A proline in a loop of Peptidase E, from the Parcubacteria group, sits amid a patch of nonpolar side chains fringed with lysines. That patch is the site for a 70-residue helical minibinder.

Target sequence: MKILLTSVAWEKNQEIGREFLNLVGKKPSKIKVSVVSTAEEKDKDWKWVKFTIKELEKIGVSKENVSIFSLNRKIKREELKNVDVIYVCGGNTFVYLDKIRKTGLDKIIKELVKRDKVYFGVSAGSYVACPTIEAATWKHADANTINLKNLTGLALVPFWLKAHFRKEYRSIIEKAAKRTKYPIIALRDNQAVLVNDKKVKIIGPGKKITFNLPNRF

Starting binder: SYEELAREYLEAMESGAGLDRVFELFARPEDRELMIELTYAYARMNEAGASPEEIARELERVAREVERRR

A model of the two together, with the target as the first chain:
């Protein structure tokens, strides 16, 4: 499996961008990326899609090899047949999960991951890769505006992830860890979780923050 | 067998032996659908407050179902 889960991609740590390239293992100019977003070109949030394209270009990914898939229609498996990376952007995590399920992208993502294609998640895209998106409710920024009741994620990884970690959030995470007994990884904005076949590691500077996991990070 | 993988998955998750052991068990591309389905079942059963025996039975049931679909 090839999975890279981040808070803010490589904005705060260029090492994450290098790890992205290493995980794909192709020349950057040959890497085919499908960027998944809830925005359409007419929306003001399309600026984040344009920013994502610029960040990919900065690390050598050719713009012509970047395709954009809006989560506002059914997605056919054939449209993602030749990708190297599925890049799931940030945004409102509840809206992302709902649309990923409604468009059928959830099944396609699982197929891509089974074929060793790279899953790359940023913020919301990292939360939806977990068994549940509950960790997105622990910060005050995401509102469940659509009243989503089923918070079950893609379960690509057997742990919960809290992105955007700050020391102030430790107590709410500790409470959840005691309640659920489930493994939790908390990422600072300059850290990422890298899954490369048989190995899982937290990359980036500073202490590795985990709950209900042995001290092996 | 997939039932053996389900037992080893549960053992790895419950012992805290680690995430590397889970990814090792399912390193082959053909086994990764099973890992995803076991992860769903494990998470769902834990959130429902299921007993260790109930979790083990459900993981083995899911393993048999995934193997049948192969």

The structures and outcomes here are all model predictions, so experiments might tell a different story. Every replacement is in the binder, and each variant is built on and compared with the best design so far.

## Variant 1: T39F

With T39F in place, predicted binding falls sharply. T39, in helix 3, rests against the target's P131 and P158, the proline amid the patch. The model cannot place this variant with confidence, but a phenyl ring is probably too large for the space threonine fills.

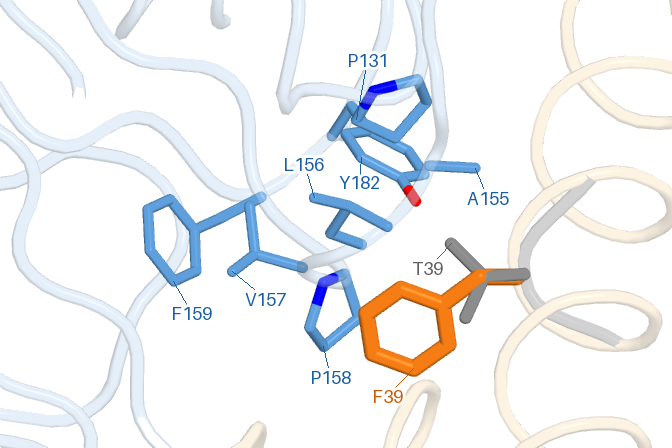
T39F overlaid on the earlier pose near target P131 and P158, with the old side chain gray, the new one orange and target residues blue. Each close-up shows one of several predicted models, with close polar atoms joined by dashes; the discussion ignores those that don't recur across predictions.

## Variant 2: D20I, P29Y and E47I

Together, D20I, P29Y and E47I make the modelled interaction weaker. In the starting binder, D20 touches target K199 and hydrogen-bonds to the backbone of V200, P29 grazes target K114, and E47 has no steady partner. Isoleucine's side chain cannot form a hydrogen bond, which may matter at position 20, though the new pose is uncertain and no replacement is isolated.

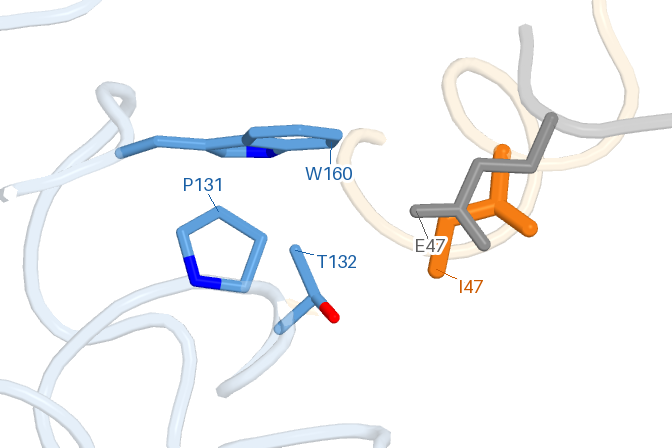
E47I overlaid on the earlier pose, with target P131, T132 and W160.

## Variant 3: F23T

Once F23T is in the sequence, affinity is expected to be much lower. F23 extends from helix 2 to the target's M1, V157, P158, V195, K198 and V200, a largely nonpolar pocket. No reliable complex emerges with threonine, which is likely too short and polar to fill it.

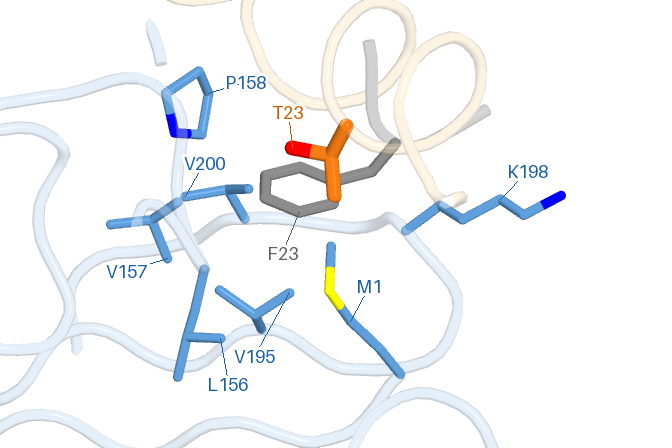
F23T among target M1, V157, P158, V195 and V200.

## Variant 4: A17L, R32P and E33D

With A17L, R32P and E33D introduced, computed affinity falls. Of the original residues, only R32 steadily touches the target, at M1 and K114. Proline there removes a long side chain and could distort helix 3, but with simultaneous changes and no dependable pose, that remains a guess.

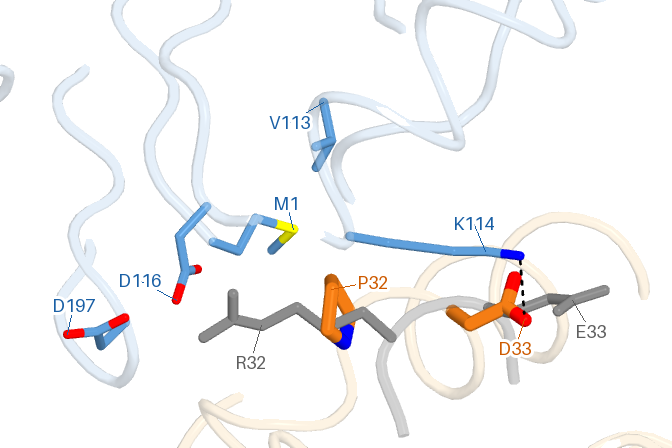
R32P and E33D beside target M1, K114 and D116.

## Variant 5: P29W

The sequence containing P29W is predicted to bind far more loosely. P29, early in helix 3, only brushes target K114, so its contacts do not explain a loss this large. Tryptophan's bulk may be hard to accommodate, although its placement is unresolved.

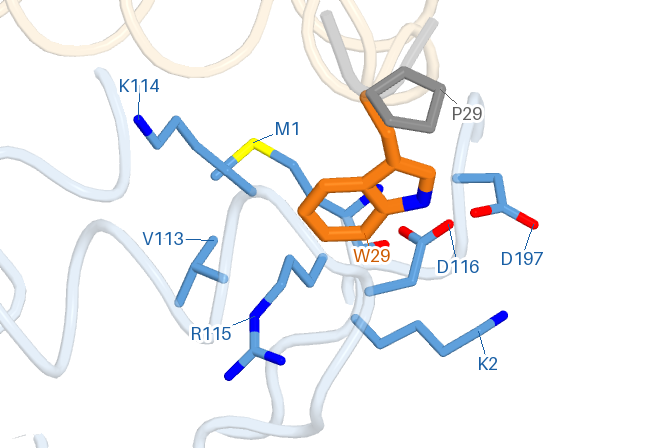
P29W overlaid on the earlier pose, near target K114, R115 and D116.

## Variant 6: L19E

Taken on its own, L19E appears to disfavor binding strongly in the model. L19, in helix 2, nestles among the target's F159, V200, L213 and F217. The variant finds no convincing fit, plausibly because burying a charge among these oily side chains is costly.

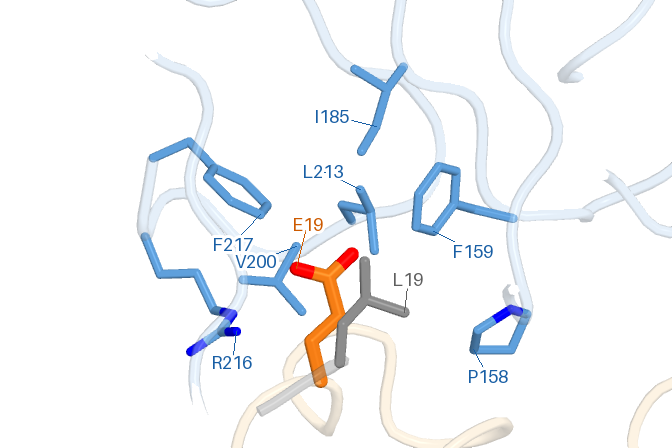
L19E overlaid on the earlier pose, with target F159, V200, L213 and F217.

## Variant 7: P29Q

With P29Q in place, predicted binding falls. Proline's light touch on target K114 again explains little, and glutamine's contacts cannot be assigned. The loss is milder than with tryptophan, perhaps because a slim, flexible side chain is easier to house.

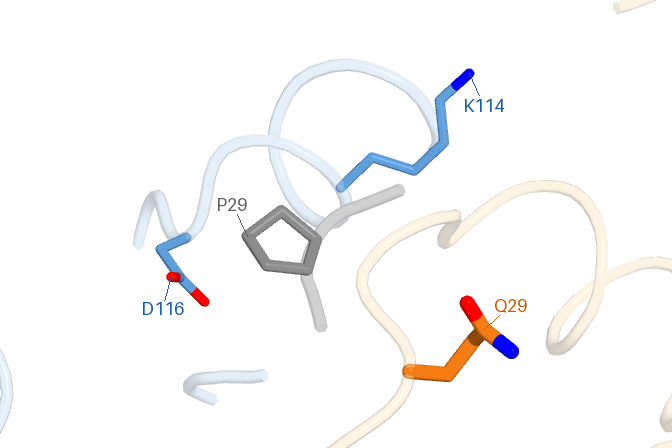
P29Q overlaid on the earlier pose, beside target K114 and D116.

## Variant 8: Y40F

Relative to the best design so far, still the starting binder, Y40F weakens the predicted interaction. Y40, in helix 3, lies against target T152 and A155 and hydrogen-bonds to the backbone of G153. The new pose is uncertain, but keeping a bulky ring without its bonding hydroxyl may be a poor trade beside this loop.

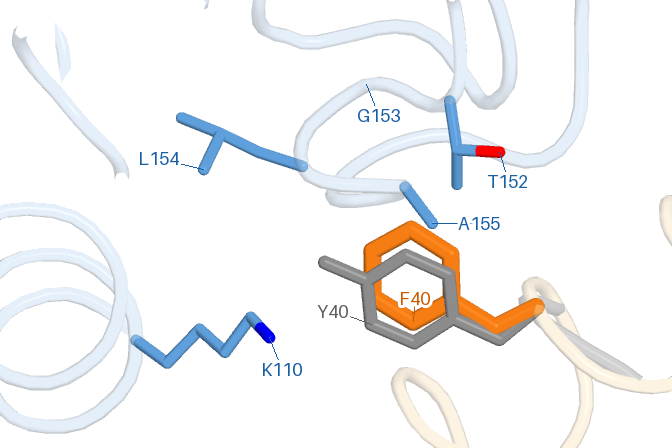
Y40F overlaid on the earlier pose, with target T152, G153 and A155.

## Variant 9: N46R

Once N46R is in the sequence, affinity is expected to be much higher. N46, in helix 3, has no lasting contact, whereas arginine reaches target Y182, and the binder's neighboring E47 now meets target W160. Arginine's length and flat, charged tip suit an aromatic partner, which probably helps extend the interface. N46R is carried forward.

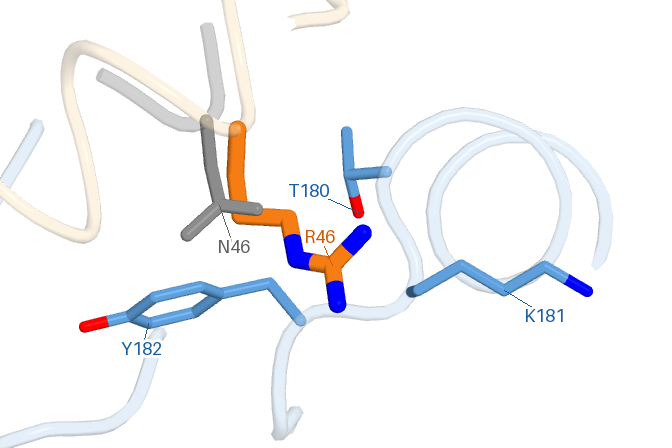
N46R beside target T180, K181 and Y182.

## Variant 10: L19I, L25E and M35F

With L19I, L25E and M35F added to the N46R design, computed affinity drops steeply. L19 fills the pocket around target F159, M35 touches target M1, and L25 has no regular partner on the target. Different branching at 19 or a rigid ring at 35 could spoil the fit, but there is no trustworthy pose and the effects cannot be separated.

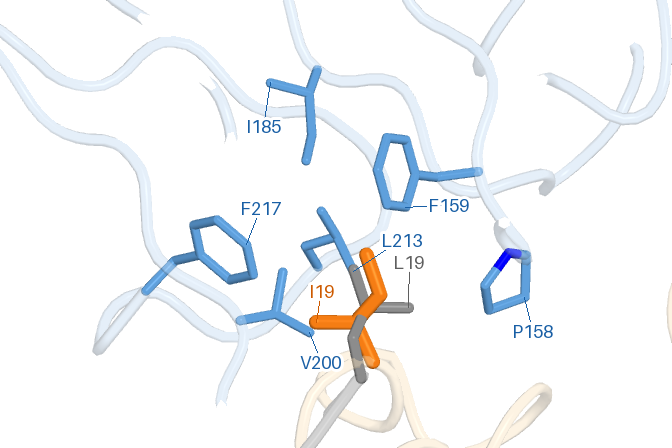
L19I overlaid on the earlier pose, among target F159, V200, L213 and F217.

## Variant 11: Y9I

The sequence containing Y9I is predicted to bind much more loosely. Y9, in helix 1, only skims target P158, and the variant has no well-defined placement, so contacts offer little explanation. The tyrosine may instead help hold the binder's own helices together.

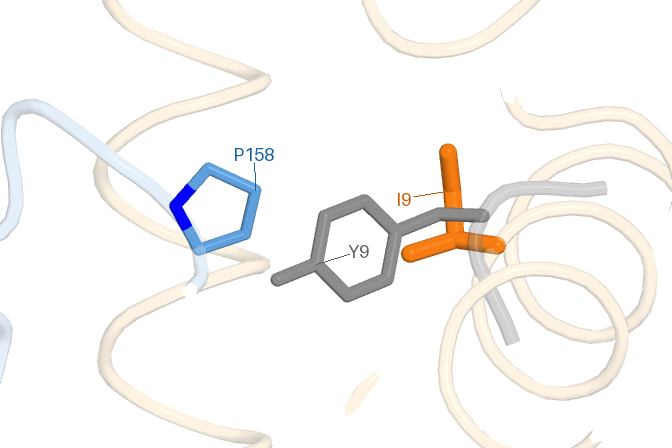
Y9I overlaid on the earlier pose, near target P158.

## Variant 12: L19D, D20Y and M35Y

As a set, L19D, D20Y and M35Y appear to disfavor modelled binding heavily. They replace the residues that meet the target's F159 pocket, V200 backbone and M1, respectively, and leave the complex poorly defined. A charge at 19 is a natural suspect given L19E, though the tyrosines may contribute.

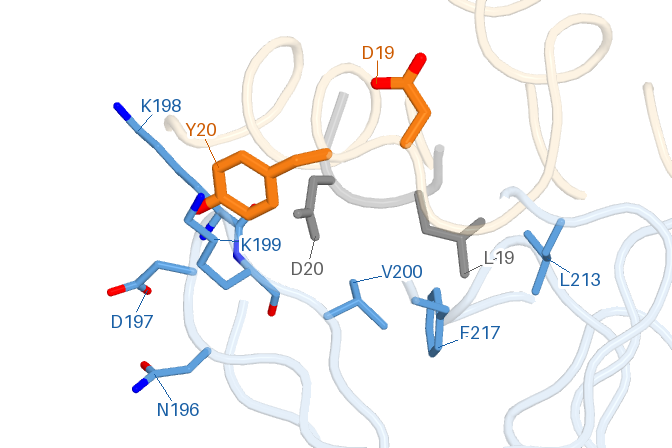
L19D and D20Y overlaid on the earlier pose, with target K199, V200, L213 and F217.

## Variant 13: E33W

With E33W in place, predicted binding falls a long way. In the N46R design, E33 of helix 3 forms a salt bridge with target K114, while tryptophan simply lies against K110 and K114. Binder R32 trades its contact with K114 for a salt bridge to target D197, and binder M13 and D20 lose their packing against target P183 and K199. Such scattered changes suggest that the large ring shifts the whole binder.

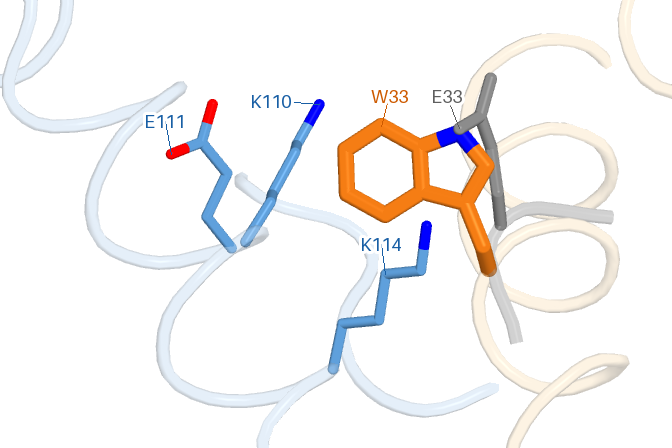
E33W beside target K110, E111 and K114.

## Variant 14: Y40A

Relative to the best design so far, Y40A makes the predicted interaction stronger. In that design, Y40 contacts target T152, L154 and A155 and hydrogen-bonds to K110 and the backbone of G153 and L154. Alanine only just reaches T152 and A155, so the contacts do not explain the gain.

One reading that also fits Y40F is that the ring crowds this loop and its hydroxyl only partly repays the cost. Y40A is kept alongside N46R.

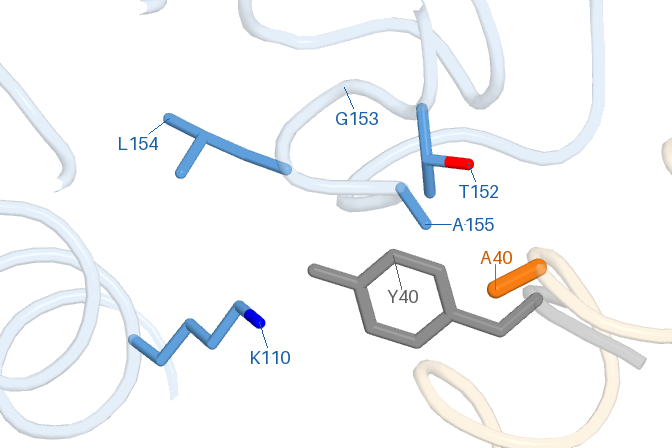
Y40A with target K110, T152, G153, L154 and A155.

## Variant 15: Y42W

Once Y42W is in the sequence, expected affinity is far lower. Y42, in helix 3, leans on target Y182, but tryptophan meets W160 instead. Binder M13 loses target Y182 and P183, D20 stops packing against target K199, and R32 gains a salt bridge with target D197. The pattern resembles E33W and may again reflect a binder nudged out of position.

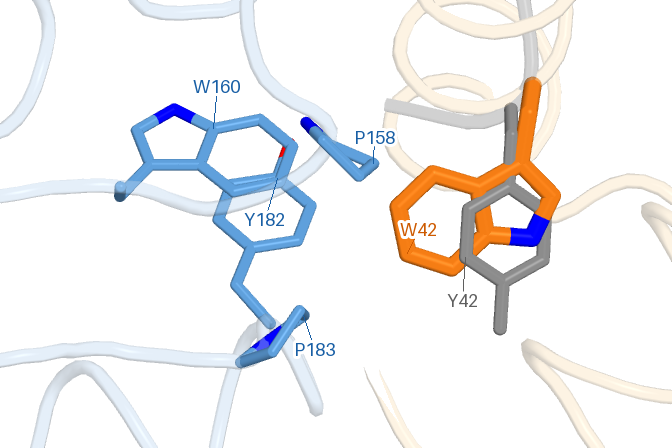
Y42W among target P158, W160, Y182 and P183.

## Variant 16: F23Y, P29E and E33R

With F23Y, P29E and E33R introduced, computed affinity rises. Y23 retains most of phenylalanine's pocket contacts, losing target V157 but adding a hydrogen bond to the backbone of L156. E29 settles against target R115, an opposite charge, where proline had only grazed K114. R33 gives up the salt bridge to K114 and scarcely reaches it, and binder M13 loses target Y182.

The new hydrogen bond and the charge match are both plausible benefits, but neither is tested alone. All three replacements are kept.

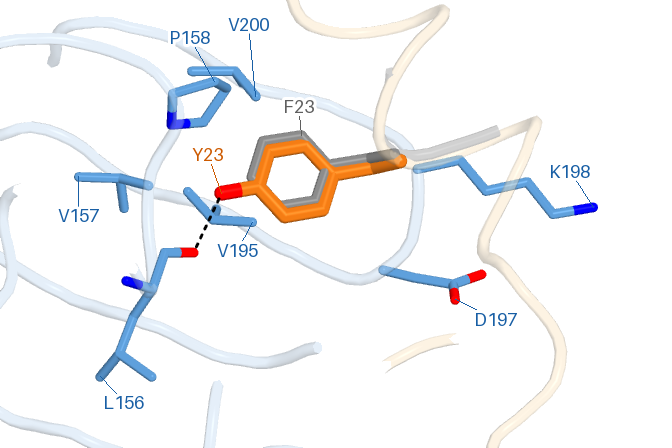
F23Y with target L156, P158, V195, K198 and V200.

## The resulting design

The best design overall is variant 16, which carries F23Y, P29E, E33R, Y40A and N46R and is predicted to bind far better than the start.

Final sequence: SYEELAREYLEAMESGAGLDRVYELFAREEDRRLMIELTAAYARMREAGASPEEIARELERVAREVERRR

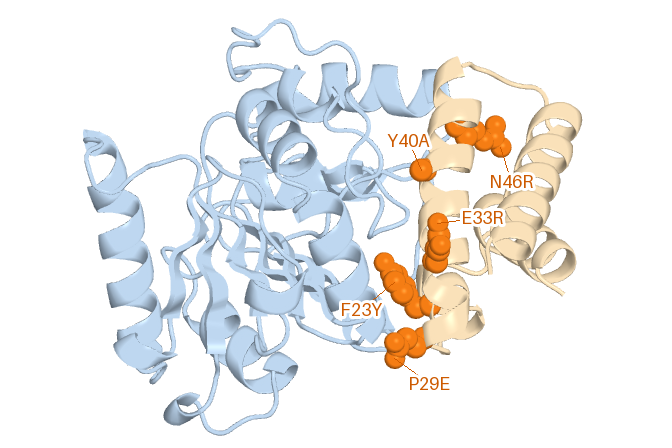
The whole final complex, with the target pale blue, the binder pale orange and side chains that differ from the start as orange spheres.

## What this target wants

The predictions favor a closely fitted nonpolar core on helix 2: leucine at 19 for the target's F159 pocket, and an aromatic ring at 23 beside target P158 and V195. Between them, binder D20 bonds to the target's V200 backbone and, in the final design, forms a salt bridge with K199.

Along helix 3, they favor small side chains at 39 and 40, threonine and alanine, followed by tyrosine at 42 and arginine at 46 against target Y182. At the charged rim, the final binder pairs R32 with target D116 and sets E29 against target R115, although the separate value of each is untested.

The predictions argue against a negative charge at 19, a small polar residue at 23, phenylalanine at 39 or 40, and tryptophan at 29, 33 or 42. They also favor tyrosine over isoleucine at 9, even though that position has little direct contact with the target.